Mutating a minibinder against a haemin-degrading HemS/ChuX domain protein

The target was a haemin-degrading HemS/ChuX domain-containing protein from the TACK group.

Target sequence, possibly a single domain: MLFDLLSDIVANDDVLLIVKNNGATSETRSNSLSIRQKEKWITIGDNDGPAHMHVNSEKIKSAEFVQEVKPERTSFSVQFFDDNKERVLAAFFTKMYDDSKKLIPARKNAYDELKQKFSSKIKF

Starting binder: GLRFVASVLGGTVEAVLLDPKGKVLETYRKRAKNLSTPANRVQALIDMLESFTDDDLKDMAGKYSPEAAKEARREFLAELRAELRRLQ

All structures and binding outcomes here were predicted by computer, and none was measured.

Round 1. The predicted binding call for R29->E + K30->T was a large loss. In the binder's third strand, R29 had packed against target F3, formed a salt bridge with D4, and hydrogen-bonded to S7 and the I35 backbone, while K30 lay against target S34. The variant could not be placed reliably. Glutamate would plausibly repel target D4, though neither mutation was tested alone.

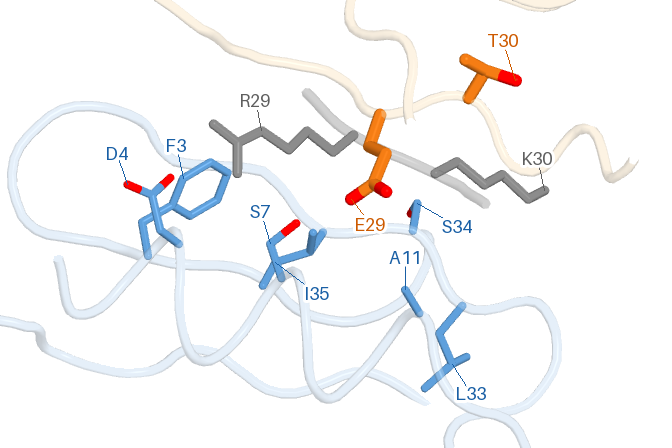
R29->E + K30->T overlaid on the earlier pose near target F3, D4, S7 and S34, with old side chains gray, new ones orange and target residues blue. Throughout, dashed lines are the polar contacts of just the one model drawn; the text counts only contacts that most of the models share.

Round 2. With Y28->R + R29->S, predicted affinity fell sharply, and no dependable pose emerged. Binder Y28 had rested against target S34 and R36. Arginine there would bring like charges together, while serine at 29 would probably be too short to replace arginine's contacts.

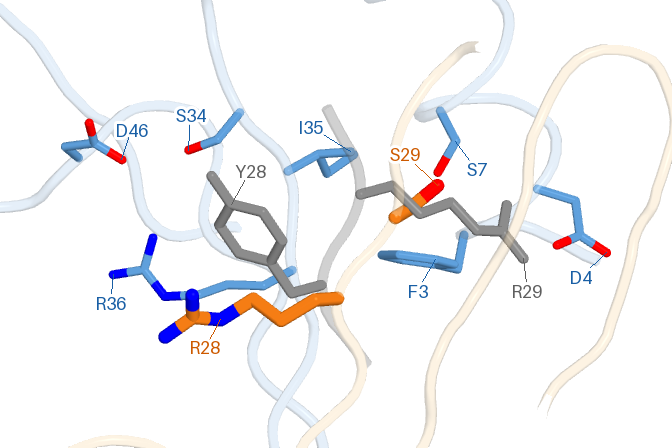
Y28->R + R29->S near target F3, D4, S34 and R36.

Round 3. Once R31->I was introduced, the target was predicted to find the binder a much looser partner. Also in the third strand, R31 had formed a salt bridge with target D13 and a hydrogen bond to the A11 backbone. Isoleucine, which can make neither with its side chain, only grazed target A11 and S32, suggesting that those polar contacts mattered.

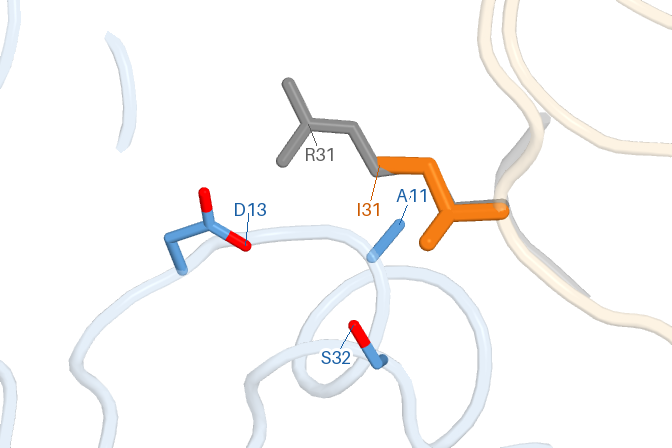
R31->I near target A11, D13 and S32.

Round 4. According to the prediction, T12->K + R31->I made the binder far worse at holding the target. In the second strand, T12 had only brushed target A11, whereas lysine formed a salt bridge with target D8. I31 now packed against A11, but these additions apparently could not make up for its missing link to target D13.

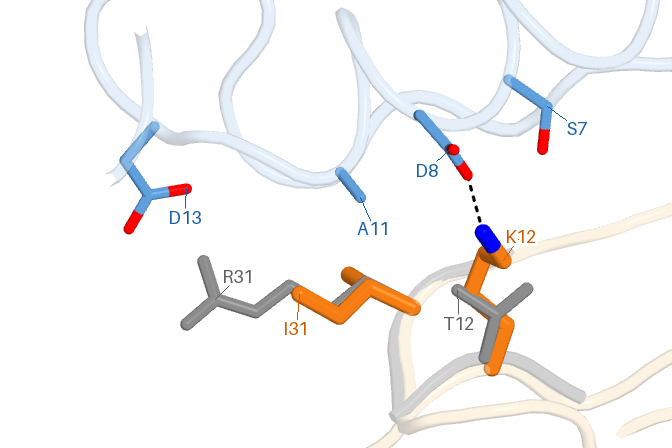
T12->K + R31->I near target D8, A11 and D13.

Round 5. For T12->L + R31->K + D59->T, predicted affinity was higher than the incumbent's. Leucine packed against S7 and A11 on the target's helix, a surface suited to a larger nonpolar side chain. K31 gave up arginine's hydrogen bond to target A11 but packed against that residue and kept the D13 salt bridge. In the binder's second helix, D59 had skimmed target K38 and N47, and threonine skimmed only K38. Better packing with the charge pair preserved was a plausible explanation, though no single mutation could be credited. All three were carried forward.

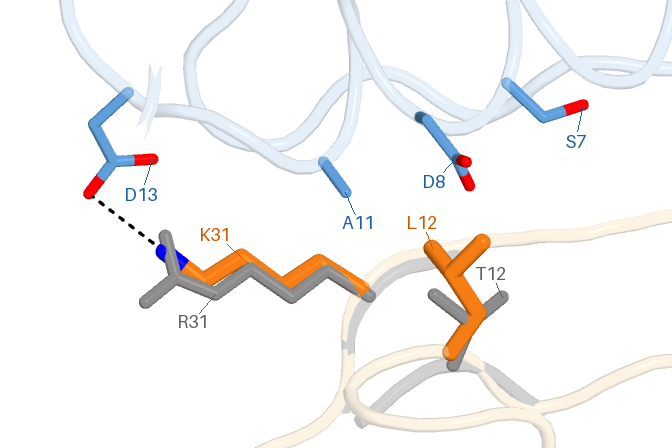
T12->L + R31->K near target S7, A11 and D13.

Round 6. The computed binding call for Y28->H was a large loss. Histidine still met target R36 but no longer packed against S34. Binder E26 also stopped packing against R36, and a salt bridge from binder D56 to R36 disappeared. Tyrosine's larger ring may have both covered the target strand and held that arginine in place for its acidic partners.

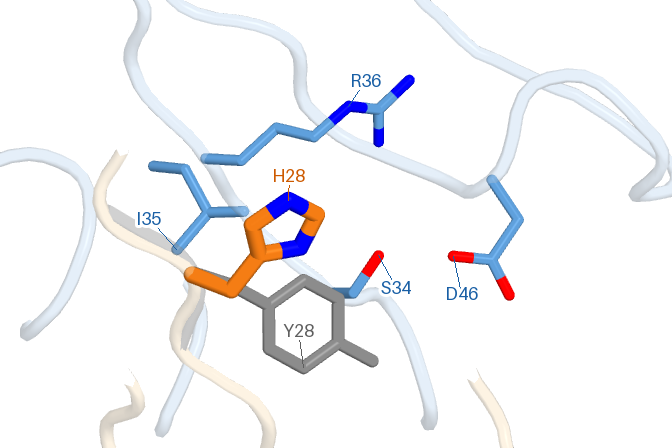
Y28->H near target S34 and R36.

Round 7. When the binder was modified by E26->S + T53->H, its predicted affinity dropped steeply. In the third strand, E26 had packed against target R36 and K38 and paired with R36's charge; serine merely brushed Q37 and K38. H53, in a previously uninvolved loop position, hydrogen-bonded to target D48. Binder T59 gained a backbone hydrogen bond to target K38, but binder L25 and M60 lost theirs, and the D56 salt bridge broke. The new bonds seemed a poor trade for the network around these two basic target residues.

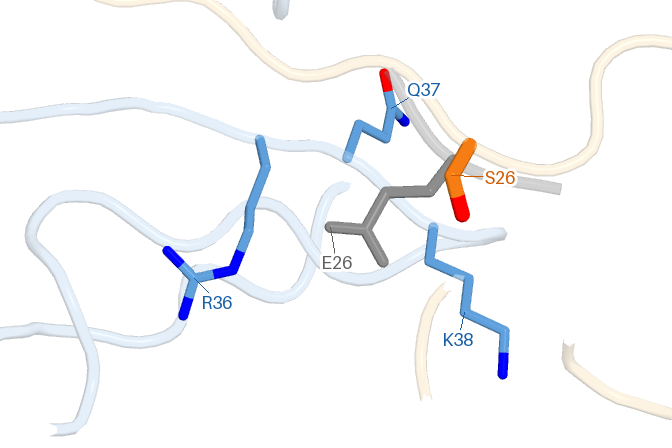
E26->S near target R36, Q37 and K38.

Round 8. With E26->K + T59->V built in, the binder was expected to be a far looser partner, and its position became uncertain. T59 had made only glancing contact with target K38. The likelier cause was the charge reversal at 26, which would put lysine beside target R36 and K38.

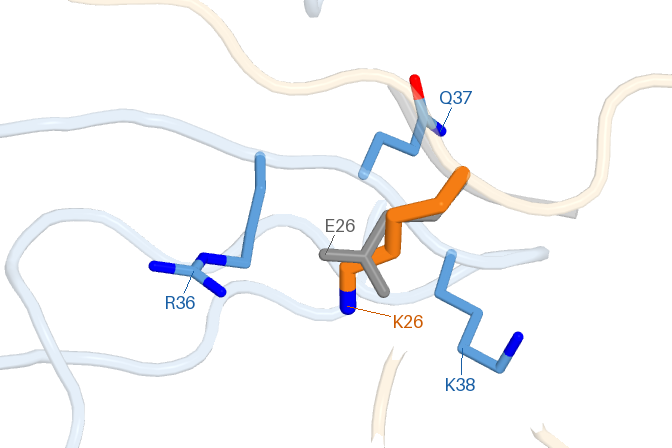
E26->K overlaid on the earlier pose near target R36 and K38.

Round 9. The prediction had K31->H + D56->G making the binder much worse at gripping the target, with no trustworthy pose. Both original residues had formed salt bridges, K31 with target D13 and D56 with target R36. Histidine is mostly neutral, and glycine has no side chain and can weaken a helix, so either could have contributed.

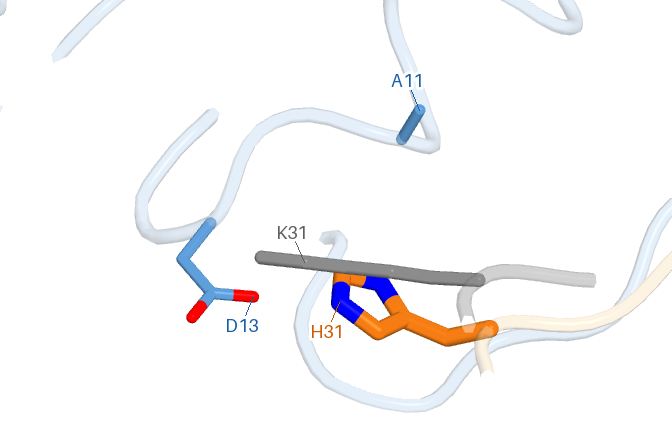
K31->H near target A11 and D13.

Round 10. Variant L25->F + E26->Q + T27->S had far lower predicted affinity than the incumbent and could not be docked convincingly. Along the third strand, L25 had made a backbone hydrogen bond to target K38, while T27 had packed against target F3 and paired its backbone with Q37. Glutamine removed the charge facing target R36, and serine removed a methyl group useful for packing, but the individual effects could not be separated.

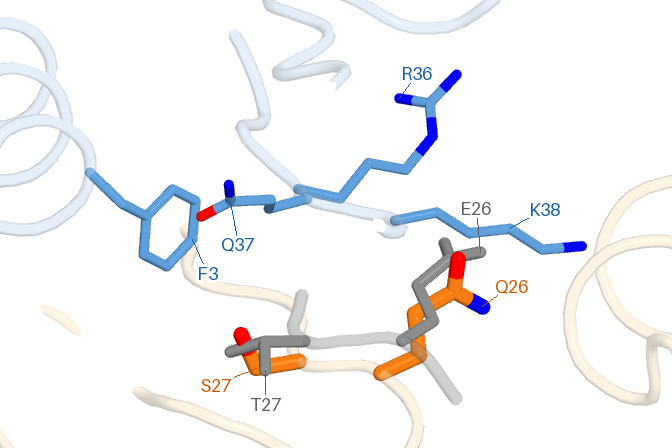
E26->Q + T27->S near target F3, R36, Q37 and K38.

Round 11. The modelled binding call for K31->N was a loss. Asparagine kept the packing against target A11 but lacked the salt bridge with D13. Made alone, this mutation was the clearest sign that the position benefited from a long, positively charged side chain.

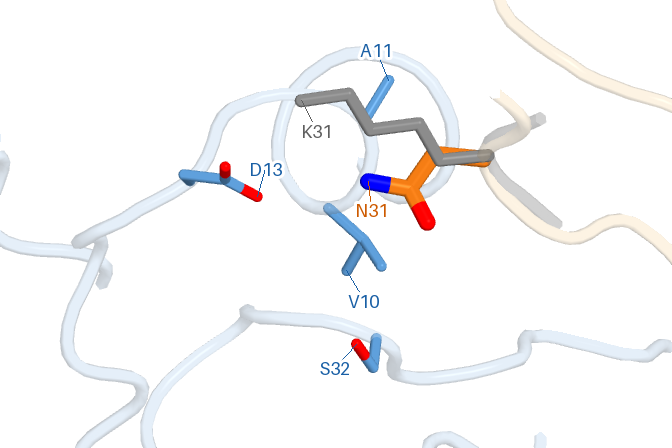
K31->N near target A11 and D13.

Round 12. Through F76->K, the binder's predicted affinity rose. Neither residue at this position in the third helix made steady contact with the target. Binder E26 stopped packing against target R36 but kept its salt bridge. The contacts did not explain the gain, and the mutation joined the incumbent.

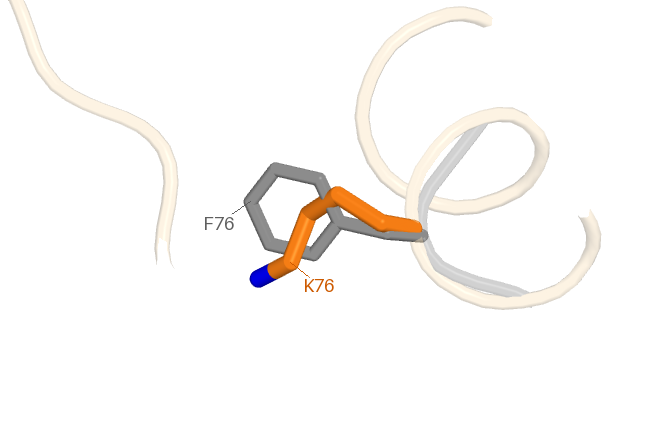
F76->K, with no target residue close enough to draw.

Round 13. Given Y64->H, the target was predicted to find the binder an essentially unchanged partner. This binder loop position had no lasting target contact with either ring, which fitted the neutral result. The incumbent kept its tyrosine.

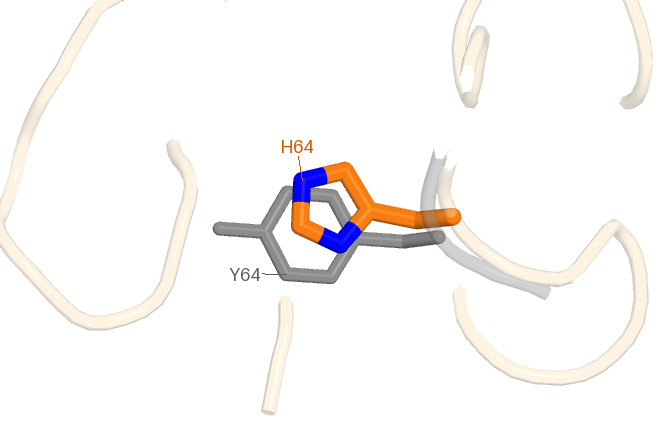
Y64->H, with no target residue near enough to show.

Round 14. By the prediction, T27->L + R29->W + G62->Q left the binder far less able to hold the target, and no pose was dependable. Binder T27 and R29 had both packed against target F3, while G62, in a loop, had just brushed target K38. Bulkier side chains might have crowded F3, and tryptophan could not replace the salt bridge to target D4.

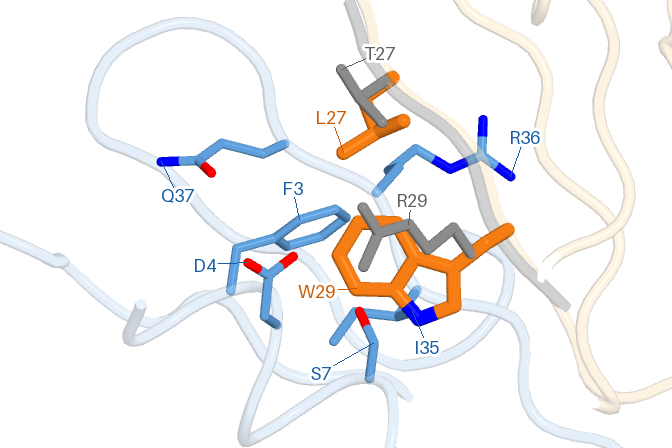
T27->L + R29->W overlaid on the earlier pose near target F3, D4 and S7.

Round 15. For G11->N + E26->A + E75->R, computed affinity was lower than the incumbent's. N11, in a binder loop, gained a faint contact with target A11, and position 75 in the third helix stayed out of contact. A26 only grazed target Q37, giving up the R36 salt bridge and K38 packing, which was the most evident explanation.

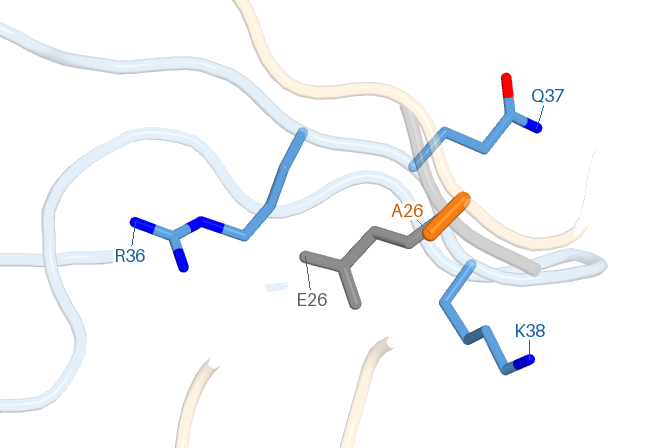
E26->A near target R36, Q37 and K38.

Round 16. The predicted binding call for G11->P + D55->S was a gain. Proline lightly touched target A11, where glycine had made no steady contact, and position 55 in the second helix engaged the target neither before nor after. Proline may have stiffened the loop beside binder L12, but the contacts explained little, and neither mutation was isolated. Both were kept.

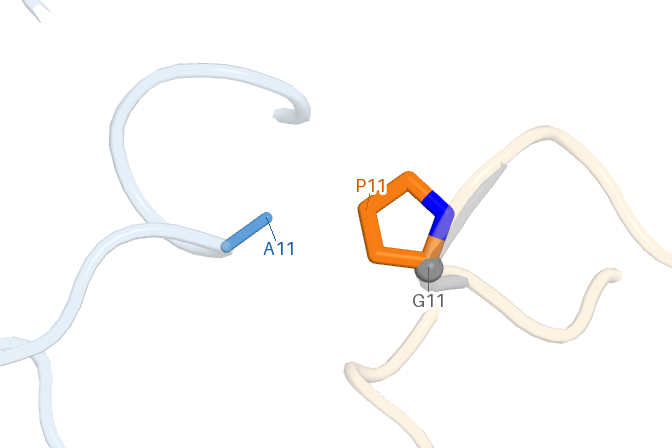
G11->P near target A11.

Round 17. After modification by R29->F + M60->Q, modelled affinity fell heavily, and the binder had no reliable placement. M60, in the second helix, had made a backbone hydrogen bond to target K38, which glutamine could in principle retain. Phenylalanine could not reproduce arginine's polar bonds to target D4 and S7, making it the likelier cause.

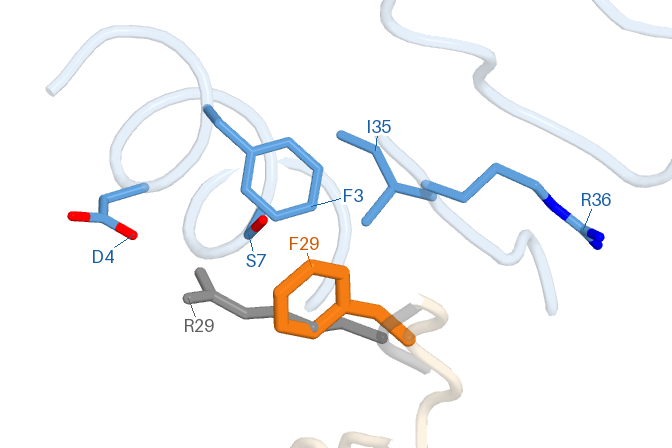
R29->F overlaid on the earlier pose near target F3, D4 and S7.

Round 18. With T27->Q + K30->Y engineered in, the binder was predicted to be a looser partner. Q27 preserved both the packing against target F3 and the backbone pairing with Q37. K30 had by then been lying against target S32 and S34, but tyrosine met only S34, and binder K31 lost its packing against target A11. This end of the strand may have fitted less closely.

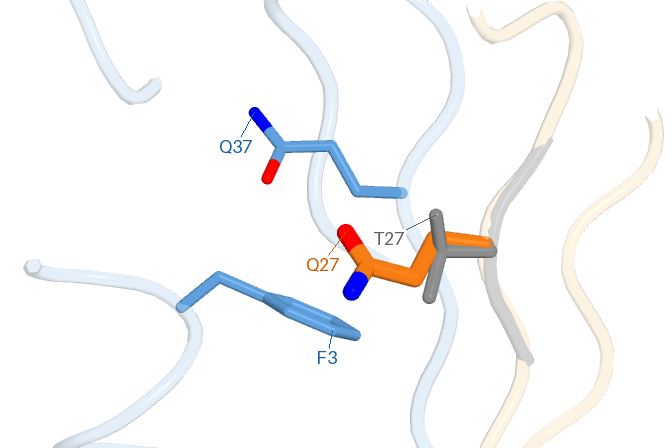
T27->Q near target F3 and Q37.

Round 19. According to the prediction, L12->A + R29->V + K30->V made the binder much worse at holding the target. Alanine lost leucine's packing against target S7 and A11. V29 packed against target F3 and I35 and kept the backbone bond, but lost the links to D4 and S7. V30 reached only target S34, and binder K31 no longer packed against target A11. Strand pairing apparently could not compensate for the lost side-chain contacts.

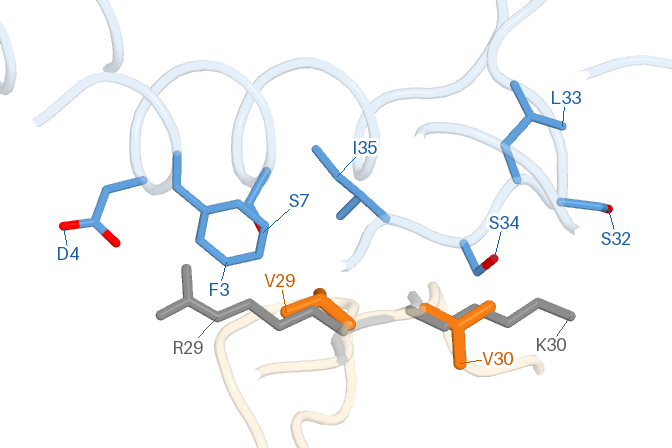
R29->V + K30->V near target F3, D4, S7, S34 and I35.

The best design came from round 16 and carried G11->P + T12->L + R31->K + D55->S + D59->T + F76->K. It was predicted to bind far better than the starting binder, with a confidently modelled interface.

Final binder: GLRFVASVLGPLVEAVLLDPKGKVLETYRKKAKNLSTPANRVQALIDMLESFTDSDLKTMAGKYSPEAAKEARREKLAELRAELRRLQ

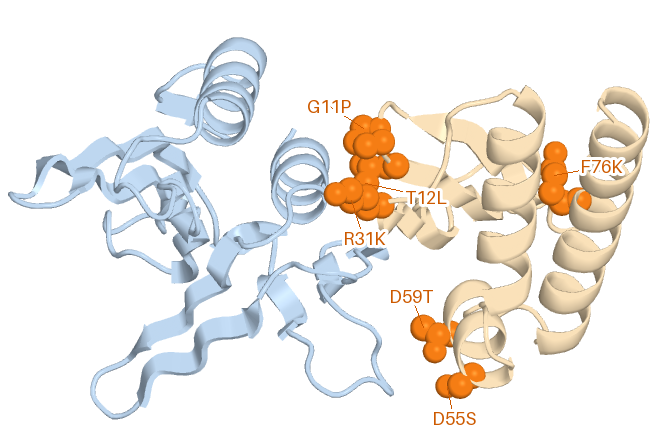
The whole final complex, with the target pale blue, the binder pale orange and side chains that differ from the start as orange spheres.

For this target, the predictions favored a binder strand spanning positions 25 to 31, paired through the backbones of 27 and 29 with target Q37 and I35, with binder L25 and M60 making backbone hydrogen bonds to target K38. They also favored matched charges: arginine at 29 for target D4 and S7, a long basic residue at 31 for target D13, and acids at 26 and 56 for target R36. Packing came from leucine at 12 against target S7 and A11, threonine at 27 against F3, tyrosine at 28 over S34 and R36, and lysine at 30 along S32 and S34. The predictions argued against removing or reversing the paired charges, shrinking the ring at 28, or trading established bonds for new ones at the margins. The evidence was most direct at 28 and 31, since the other contact positions were only mutated in combination.